The binder covers an exposed strand edge of bacterial ribonuclease HI and the helical surface beside it. Its third strand pairs with the target's strand through backbone hydrogen bonds, while its second and third helices lie against neighbouring side chains. All structures and outcomes here are computed rather than measured, with each swap's effect inferred from how a structure prediction rates the interface.

Target sequence: MSTQQTHTIYIGISSTQEQSALALVIYDEDGLKVRDYVIDLDKPVNNTELEMIALIEGLEYALDDDEIVMRSDFCVRGFNEWLDNWKRKGWRKADNKPVAYRDYWQIVEKLRSAKYIKVRRAERCCPQIDEAYALAKPIHHH

Starting binder: SRRERLRRLLRKFFREAEVDVSVDDLETEVVPHPRSMTAYVYDKKYKIKYRFTVAAYGKSADELVEDLAKAVVALFKGRQDSGSAAVAAAQ

Computed backbone of the complex, before any changes:
Amino acid sequence: MSTQQTHTIYIGISSTQEQSALALVIYDEDGLKVRDYVIDLDKPVNNTELEMIALIEGLEYALDDDEIVMRSDFCVRGFNEWLDNWKRKGWRKADNKPVAYRDYWQIVEKLRSAKYIKVRRAERCCPQIDEAYALAKPIHHH
Amino acid sequence: SRRERLRRLLRKFFREAEVDVSVDDLETEVVPHPRSMTAYVYDKKYKIKYRFTVAAYGKSADELVEDLAKAVVALFKGRQDSGSAAVAAAQ
């Protein structure tokens, strides 16, 4: 394994009737916050699609040995448990219909094959992911 | 101005990283904070708003603006390489 410093990337999302946003909060190996960023799409996007977009953004940001932390069971299990089988079966379910979010999963597969990135489910008590979800929420005007 | 320095750095770094984005398509604003610096970037072409914050940790304002420029370029490079998932969702 390389001795390069790694980052942990915590993903949060927010979707409302008027807009959706995702946030990445990045911590270094010493537990210090390095940066964050928010992408606001200015239109509603359902939660699962937004989680898929956020996973892709996280994978594009990530360098080898980085770790992405998400609340999304669908994204984490898809990445770790289902992706290889979906690829092997031509991205189709048993009923021959396309897997949900196929186009996004194809992008994820390309990114996963190009890098050495870990993706895991957030623990129940995770202040860093709470911060990511808070950053993704709309800013209230006074 | 921090805004103009950010824009100059973006032009340079987009060119160097071969990111096909014109800085003229971006509206930018830079806001300093006591322990960080934030760049607001509005992509007029796709109507996507970005907010980047970098932690100061004793860095000068010039160093923070450069960190912001690098963060913006990295995000836009990733967007270009991934097939623009966020762009597709925004349309």
């Amino acid at each position: 394994m390389s001795t390069q410093q790694t980052h942990t990337i915590y993903i949060g999302i927010s979707s409302t009737q008027e807009q959706s946003a995702l946030a990445l909060v990045i911590y270094d190996e010493d537990g210090l916050k390095v940066r964050d960023y928010v992408i606001d799409l200015d239109k509603p996007v359902n939660n699962t699609e937004l989680e898929m977009i956020a996973l892709i953004e996280g994978l594009e940001y990530a360098l080898d040995d980085d770790e992405i932390v998400m609340r999304s069971d669908f994204c984490v299990r898809g990445f770790n448990e289902w992706l290889d089988n979906w690829k092997r079966k031509g991205w189709r379910k048993a009923d021959n219909k396309p897997v949900a979010y196929r186009d996004y999963w194809q992008i994820v597969e390309k990114l996963r094959s190009a890098k050495y990135i870990k993706v895991r489910r957030a623990e129940r008590c995770c202040p860093q992911i709470d911060e990511a979800y808070a950053l993704a929420k709309p800013i209230h005007h006074h | 101005s921090r805004r103009e320095r950010l824009r100059r750095l973006l032009r340079k770094f987009f060119r160097e990283a071969e990111v096909d984005v014109s800085v003229d398509d971006l509206e930018t604003e830079v806001v300093p904070h006591p322990r960080s610096m934030t760049a607001y970037v509005y992509d007029k072409k796709y109507k996507i708003k970005y907010r980047f914050t970098v932690a100061a940790y004793g860095k000068s304002a010039d160093e923070l603006v450069e960190d912001l420029a690098k963060a913006v370029v990295a995000l836009f490079k990733g967007r270009q390489d991934s097939g623009s998932a966020a762009v597709a969702a925004a349309q």

The first design carries K47A, on the binder's third strand, where lysine only grazes target L41 and D42. Computed binding is essentially unchanged. Alanine is just as peripheral, suggesting that the lysine contributes little, and the start remains the best design so far.

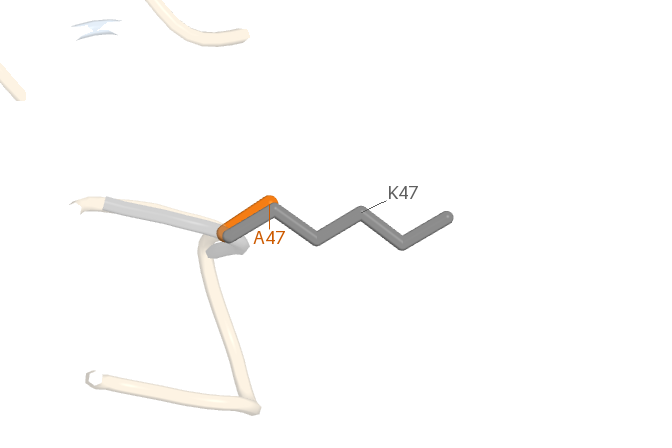
Binder K47A, with no target residue near enough to draw; close-ups show old side chains in gray, new ones in orange and target residues in blue. Each close-up shows one of several predicted models, with close polar atoms joined by dashes; the text goes by what most predictions agree on, which may be fewer bonds.

A55D changes a strand residue whose backbone pairs with target V34. The swap is predicted to impair binding severely. The pairing survives, but binder Y57 loses its hydrogen bond to the backbone of target K33. A carboxylate may be poorly accommodated beside the nonpolar valine.

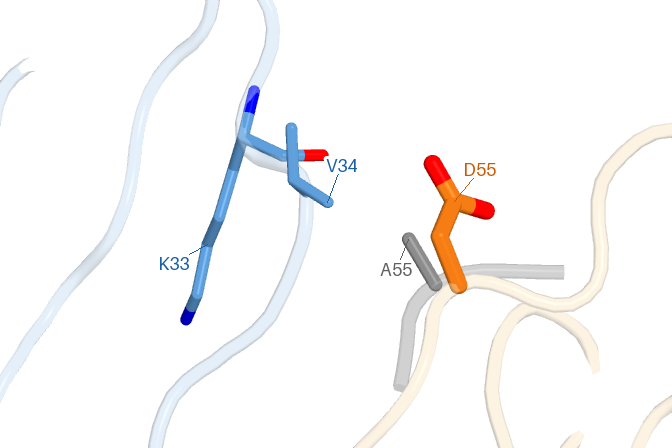
Binder A55D with target K33 and V34.

In K47L/I48H/F52V, the peripheral lysine changes along with binder I48, which rests on target L41, and binder F52, which rests on target Y37. Computed binding goes down sharply. H48 and V52 keep those partners, but binder L75 loses target I39 and binder A85 loses target I56. A more polar residue at 48 and a smaller one at 52 plausibly loosen the packing.

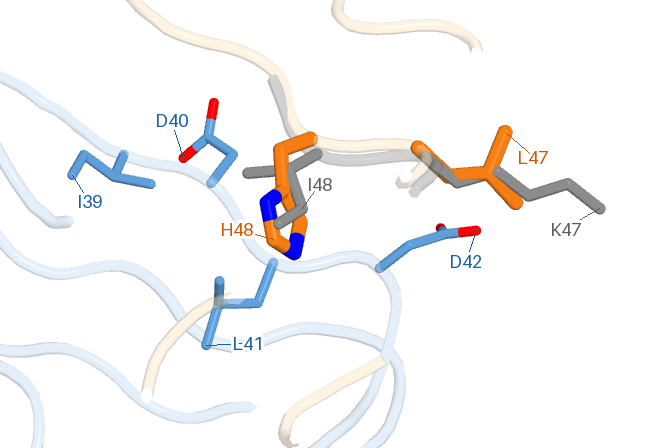
Binder I48H and K47L with target I39, D40, L41 and D42.

A55Y/Y57L/Q91D replaces binder residues that hydrogen-bond to target V34, K33 and K43, respectively. This design is less likely to bind, by the model. Y55 spreads over target K33, V34 and R35 and hydrogen-bonds to K33 and D36, but its backbone pairing is gone. In the binder's loops, L57 has no stable partner and D91 only skims target K43, so the losses seem to outweigh the gains.

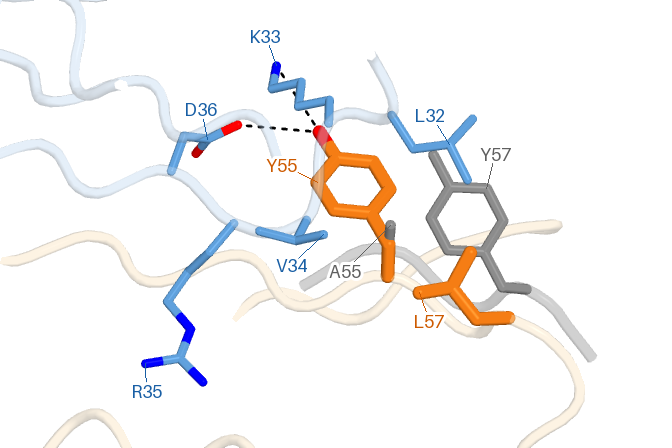
Binder A55Y and Y57L with target L32 through D36.

A86V lies in the third helix, where alanine scarcely reaches target L41, I53 and E57. Computed binding goes up. Valine sits against target I39 and E57, probably filling space that a methyl group leaves open. Binder A71 also gains target Y37, while binder L75 leaves target I39. The A86V variant becomes the best design so far.

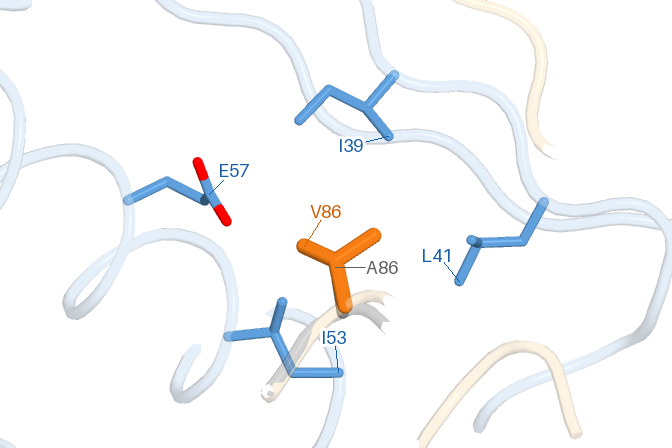
Binder A86V with target I39, L41, I53 and E57.

On that background comes R51L/Y57E/Q91E. Binder R51 pairs with and lies across target V38 and hydrogen-bonds to the backbone of target L135; Y57 engages target L32 and K33, and Q91 target K43. The swaps are predicted to impair binding. L51 keeps only the backbone pairing, and both glutamates make marginal contact. New contacts from binder K49 and T53 to target D40 and D36 apparently do not compensate.

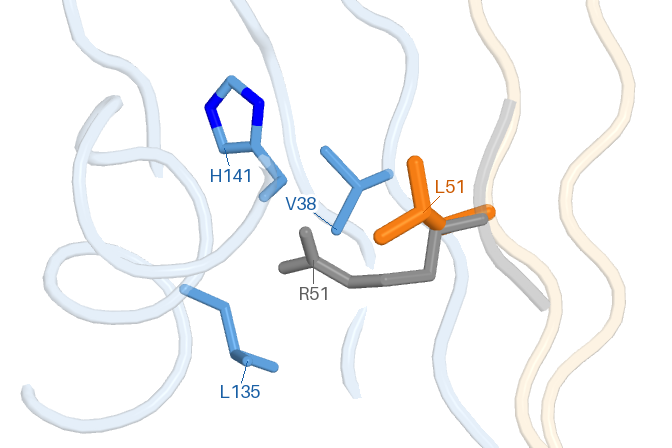
Binder R51L with target V38, L135 and H141.

K49N/G78A/Q91M alters the residues whose backbones bond to target D40 and K43, plus a second-helix glycine near target E60. By the model, the result is less likely to bind. Both backbone bonds persist and A78 now meets target E60, so the contacts do not explain the decline.

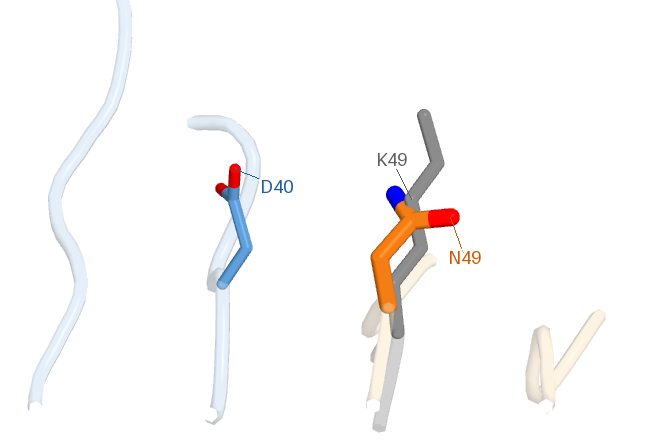
Binder K49N with target D40.

I48R/Y50M/T53L changes strand residues that meet target L41, I39 and D36, respectively. Computed binding goes down steeply, and the binder can no longer be placed reliably. A charge beside target L41 is one possible cause, though the swaps cannot be separated.

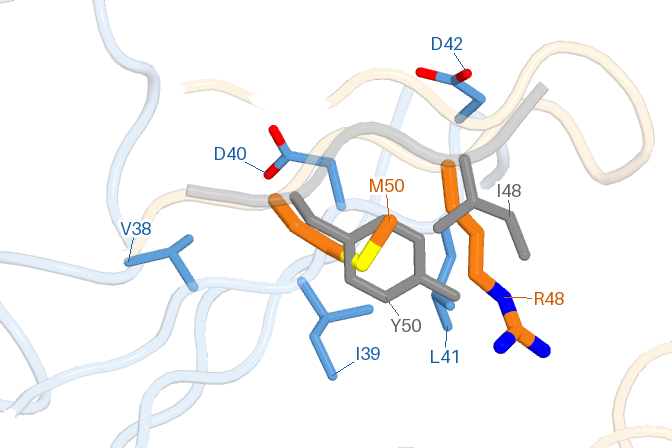
Binder I48R and Y50M with target V38 through D42.

In Y50F/L75I/A89I, the original side chains lean on target I39, Y37 and I53, respectively. The design is far less likely to bind, by the model. F50 and I75 keep their partners and I89 adds target L41 and V45, yet binder Q91 loses its bond to target K43 and binder A71 leaves target Y37. Extra bulk at 89 may displace the binder's tail.

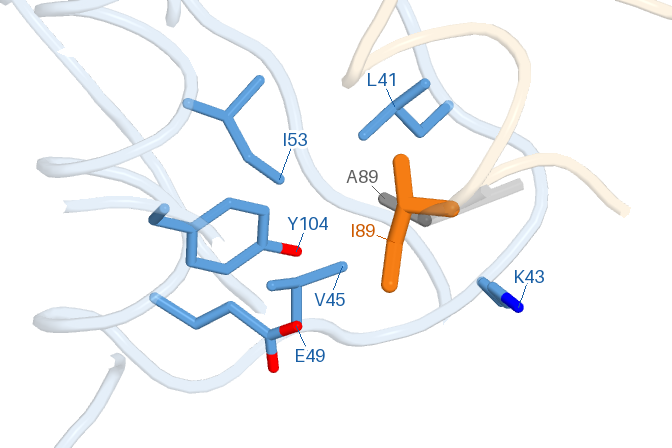
Binder A89I with target L41, K43, V45 and I53.

I48Q changes only the isoleucine lying against target L41. It is predicted to impair binding greatly, and no dependable placement emerges. A polar amide presumably cannot replace the hydrophobic contact, which also fits the designs carrying histidine or arginine here.

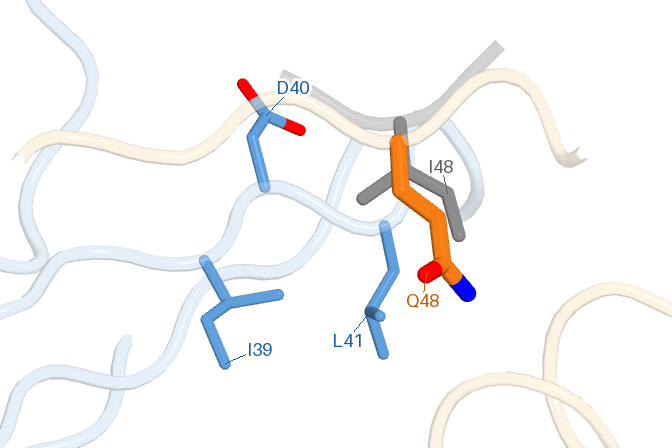
Binder I48Q with target I39, D40 and L41.

T53V/S82T/A90D involves the strand residue paired with target D36, a loop serine hydrogen-bonded to target E60, and an alanine near target L41 and K43. Computed binding goes down a long way. The complex is too uncertain for contacts to show which swap is responsible.

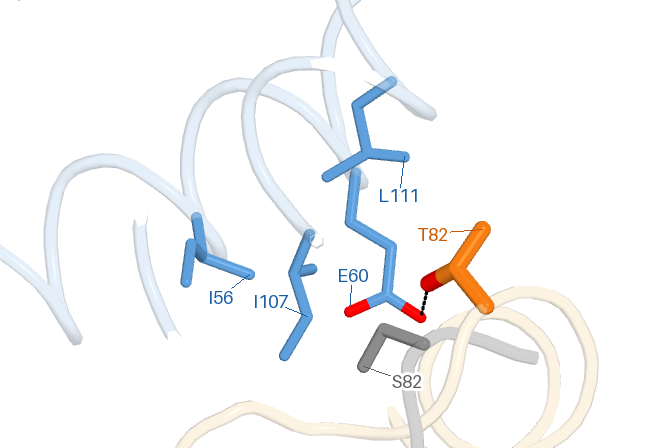
Binder S82T with target I56, E60, I107 and L111.

R51Y/V54Q/R79K replaces the arginine on target V38 and L135, a valine brushing target V34 and R35, and an arginine brushing target E60. The design is about as likely to bind as the best design so far, by the model. Y51 covers target V38 and H141, Q54 hydrogen-bonds to target V34 and R35, and K79 forms a salt bridge with target E57. These gains may merely offset lost contacts with target L135 and Y37, and the swaps are not kept.

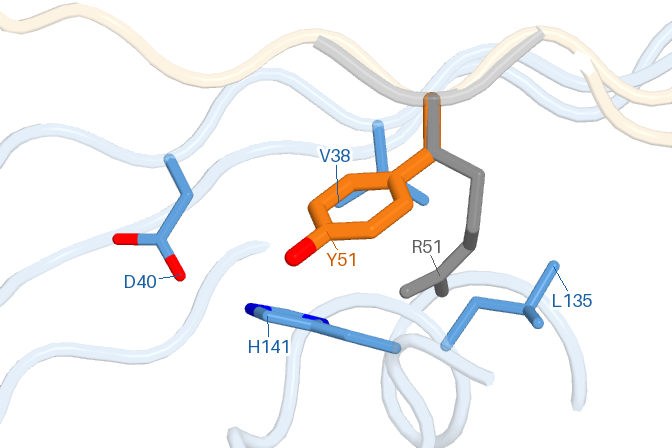
Binder R51Y with target V38, D40, L135 and H141.

K49R alters the strand residue paired with target D40. Computed binding holds steady. Arginine preserves both the backbone bond and the positive charge near the aspartate, which probably makes the two basic residues interchangeable. Lysine stays.

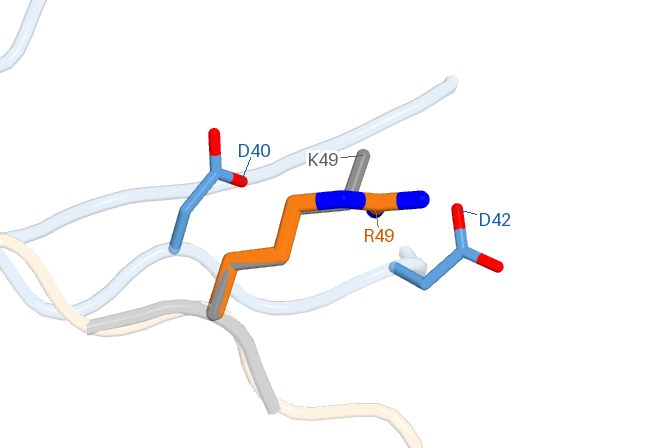
Binder K49R with target D40 and D42.

R79I/A89K/Q91I changes binder residues that graze target E60, rest on target I53 and bond to target K43, respectively. Together the swaps are predicted to impair binding strongly. I91 keeps the backbone bond and adds target L41, but K89 no longer sits on target I53. A long, charged side chain seems ill suited to that snug, nonpolar spot.

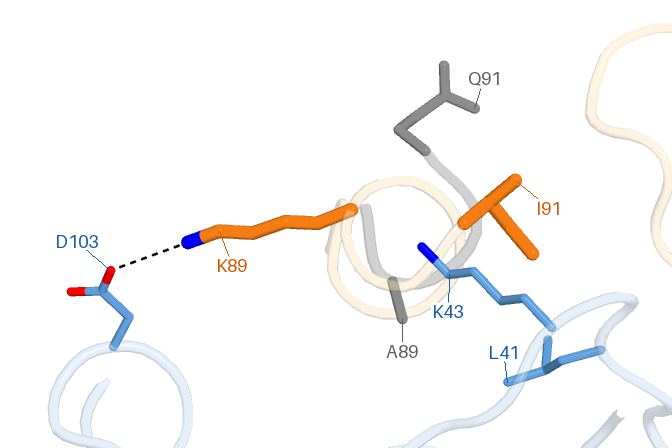
Binder A89K and Q91I with target L41, K43 and D103, the old binder laid onto the new pose.

Y50W/S82N/V86G replaces the tyrosine on target I39, the serine bonded to target E60 and the valine against target I39 and E57. By the model, this design is much less likely to bind. Its position on the target is unresolved, so contacts offer no explanation, although glycine would remove the valine's packing and might destabilize the third helix.

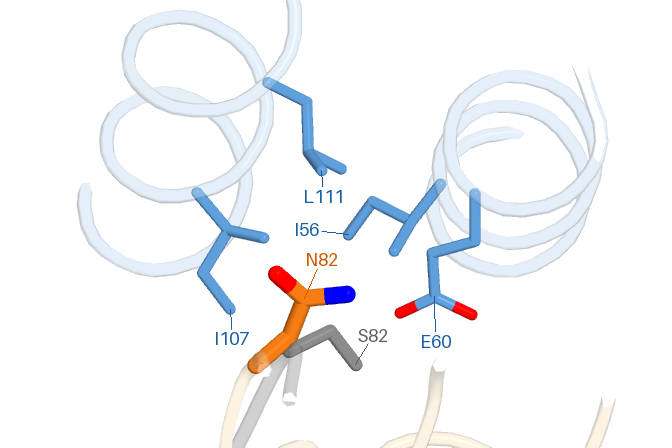
Binder S82N with target I56, E60, I107 and L111, the variant laid onto the earlier design's pose.

A89W, on its own, replaces the third-helix alanine facing target I53. Computed binding goes down drastically. Tryptophan reaches target L41, K43, V45 and I53, but binder I48 loses target L41 and binder Q91 its bond to target K43. The ring appears to crowd out more useful contacts.

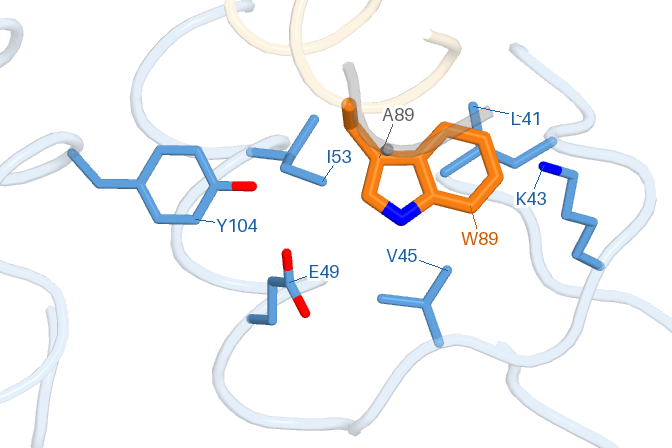
Binder A89W with target L41, K43, V45 and I53.

R51W/A71L/L75V changes the arginine on target V38 and L135, together with two second-helix residues resting on target Y37. The combination is predicted to improve binding. W51 keeps the strand pairing and lies across target V38, D40, H141 and H142, L71 reaches target R35 and Y61, and V75 stays on target Y37. The wider coverage probably outweighs the lost contacts with target L135 and E57, though no single swap can be credited. All three join A86V in the best design so far.

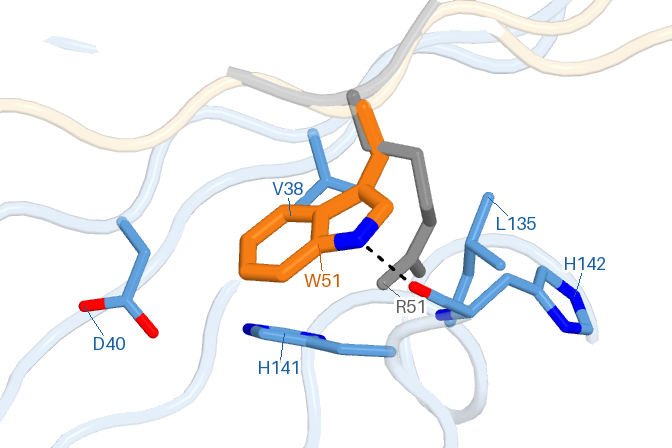
Binder R51W with target V38, D40, L135, H141 and H142.

V86I adds one carbon to the valine lying against target I39. Computed binding hardly moves. Isoleucine also reaches target L41 and I53, but binder A85 leaves target I56 and binder D81 comes close to the like charge of target E60. The effects may cancel, and valine is retained.

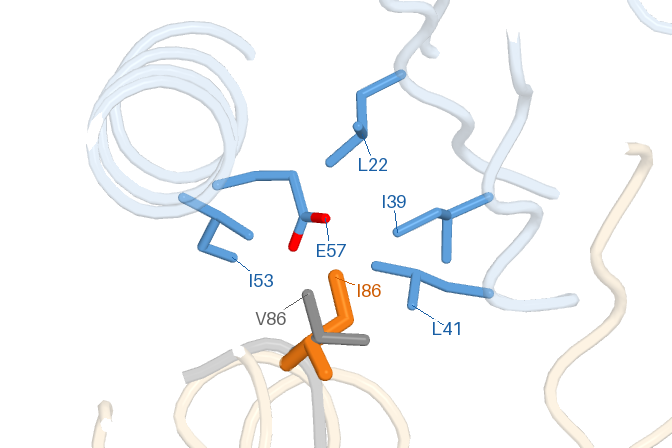
Binder V86I with target L22, I39, L41, I53 and E57.

F52Y adds a hydroxyl to the strand residue resting on target Y37. The swap is predicted to leave binding much as it was. Tyrosine keeps the same partner, which binder L71 now touches too, suggesting that the ring matters more than the hydroxyl. Phenylalanine remains.

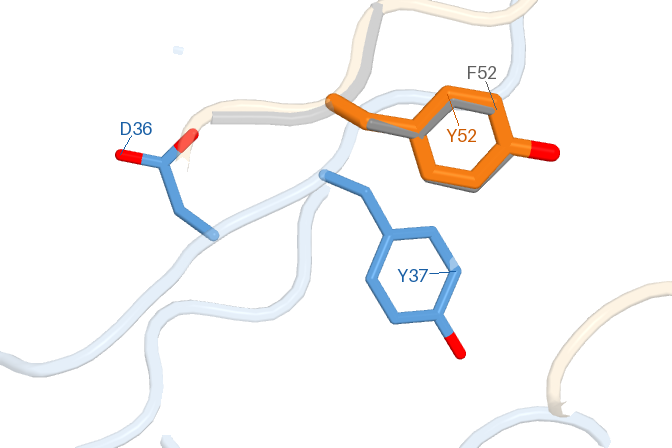
Binder F52Y with target D36 and Y37.

The best design overall carries R51W/A71L/L75V/A86V. By the model, it is far more likely to bind than the start, and its interface is predicted with confidence.

Final binder: SRRERLRRLLRKFFREAEVDVSVDDLETEVVPHPRSMTAYVYDKKYKIKYWFTVAAYGKSADELVEDLAKLVVAVFKGRQDSGSAVVAAAQ

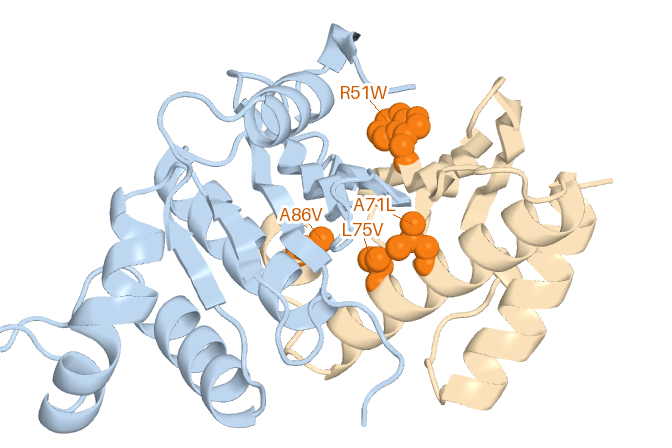
The final complex, with the target in pale blue, the binder in pale orange and side chains that differ from the start as orange spheres.

The predictions favor a binder whose strand positions 49, 51, 53 and 55 pair with the backbone of target D40, V38, D36 and V34. Between them, they favor hydrophobic I48 against target L41 and aromatic rings at 50 and 52 against target I39 and Y37. Lysine or arginine serves at 49, and phenylalanine or tyrosine at 52. A branched nonpolar side chain at 86, valine or isoleucine, suits target I39, and binder W51, L71 and V75 are favored as a set that widens the covered surface. At the edges, the best design keeps hydrogen bonds from binder Y57, S82 and Q91 to target K33, E60 and K43. The predictions disfavor a polar residue at binder position 48, aspartate at 55 and bulky replacements for A89, where added contacts come at the expense of existing ones.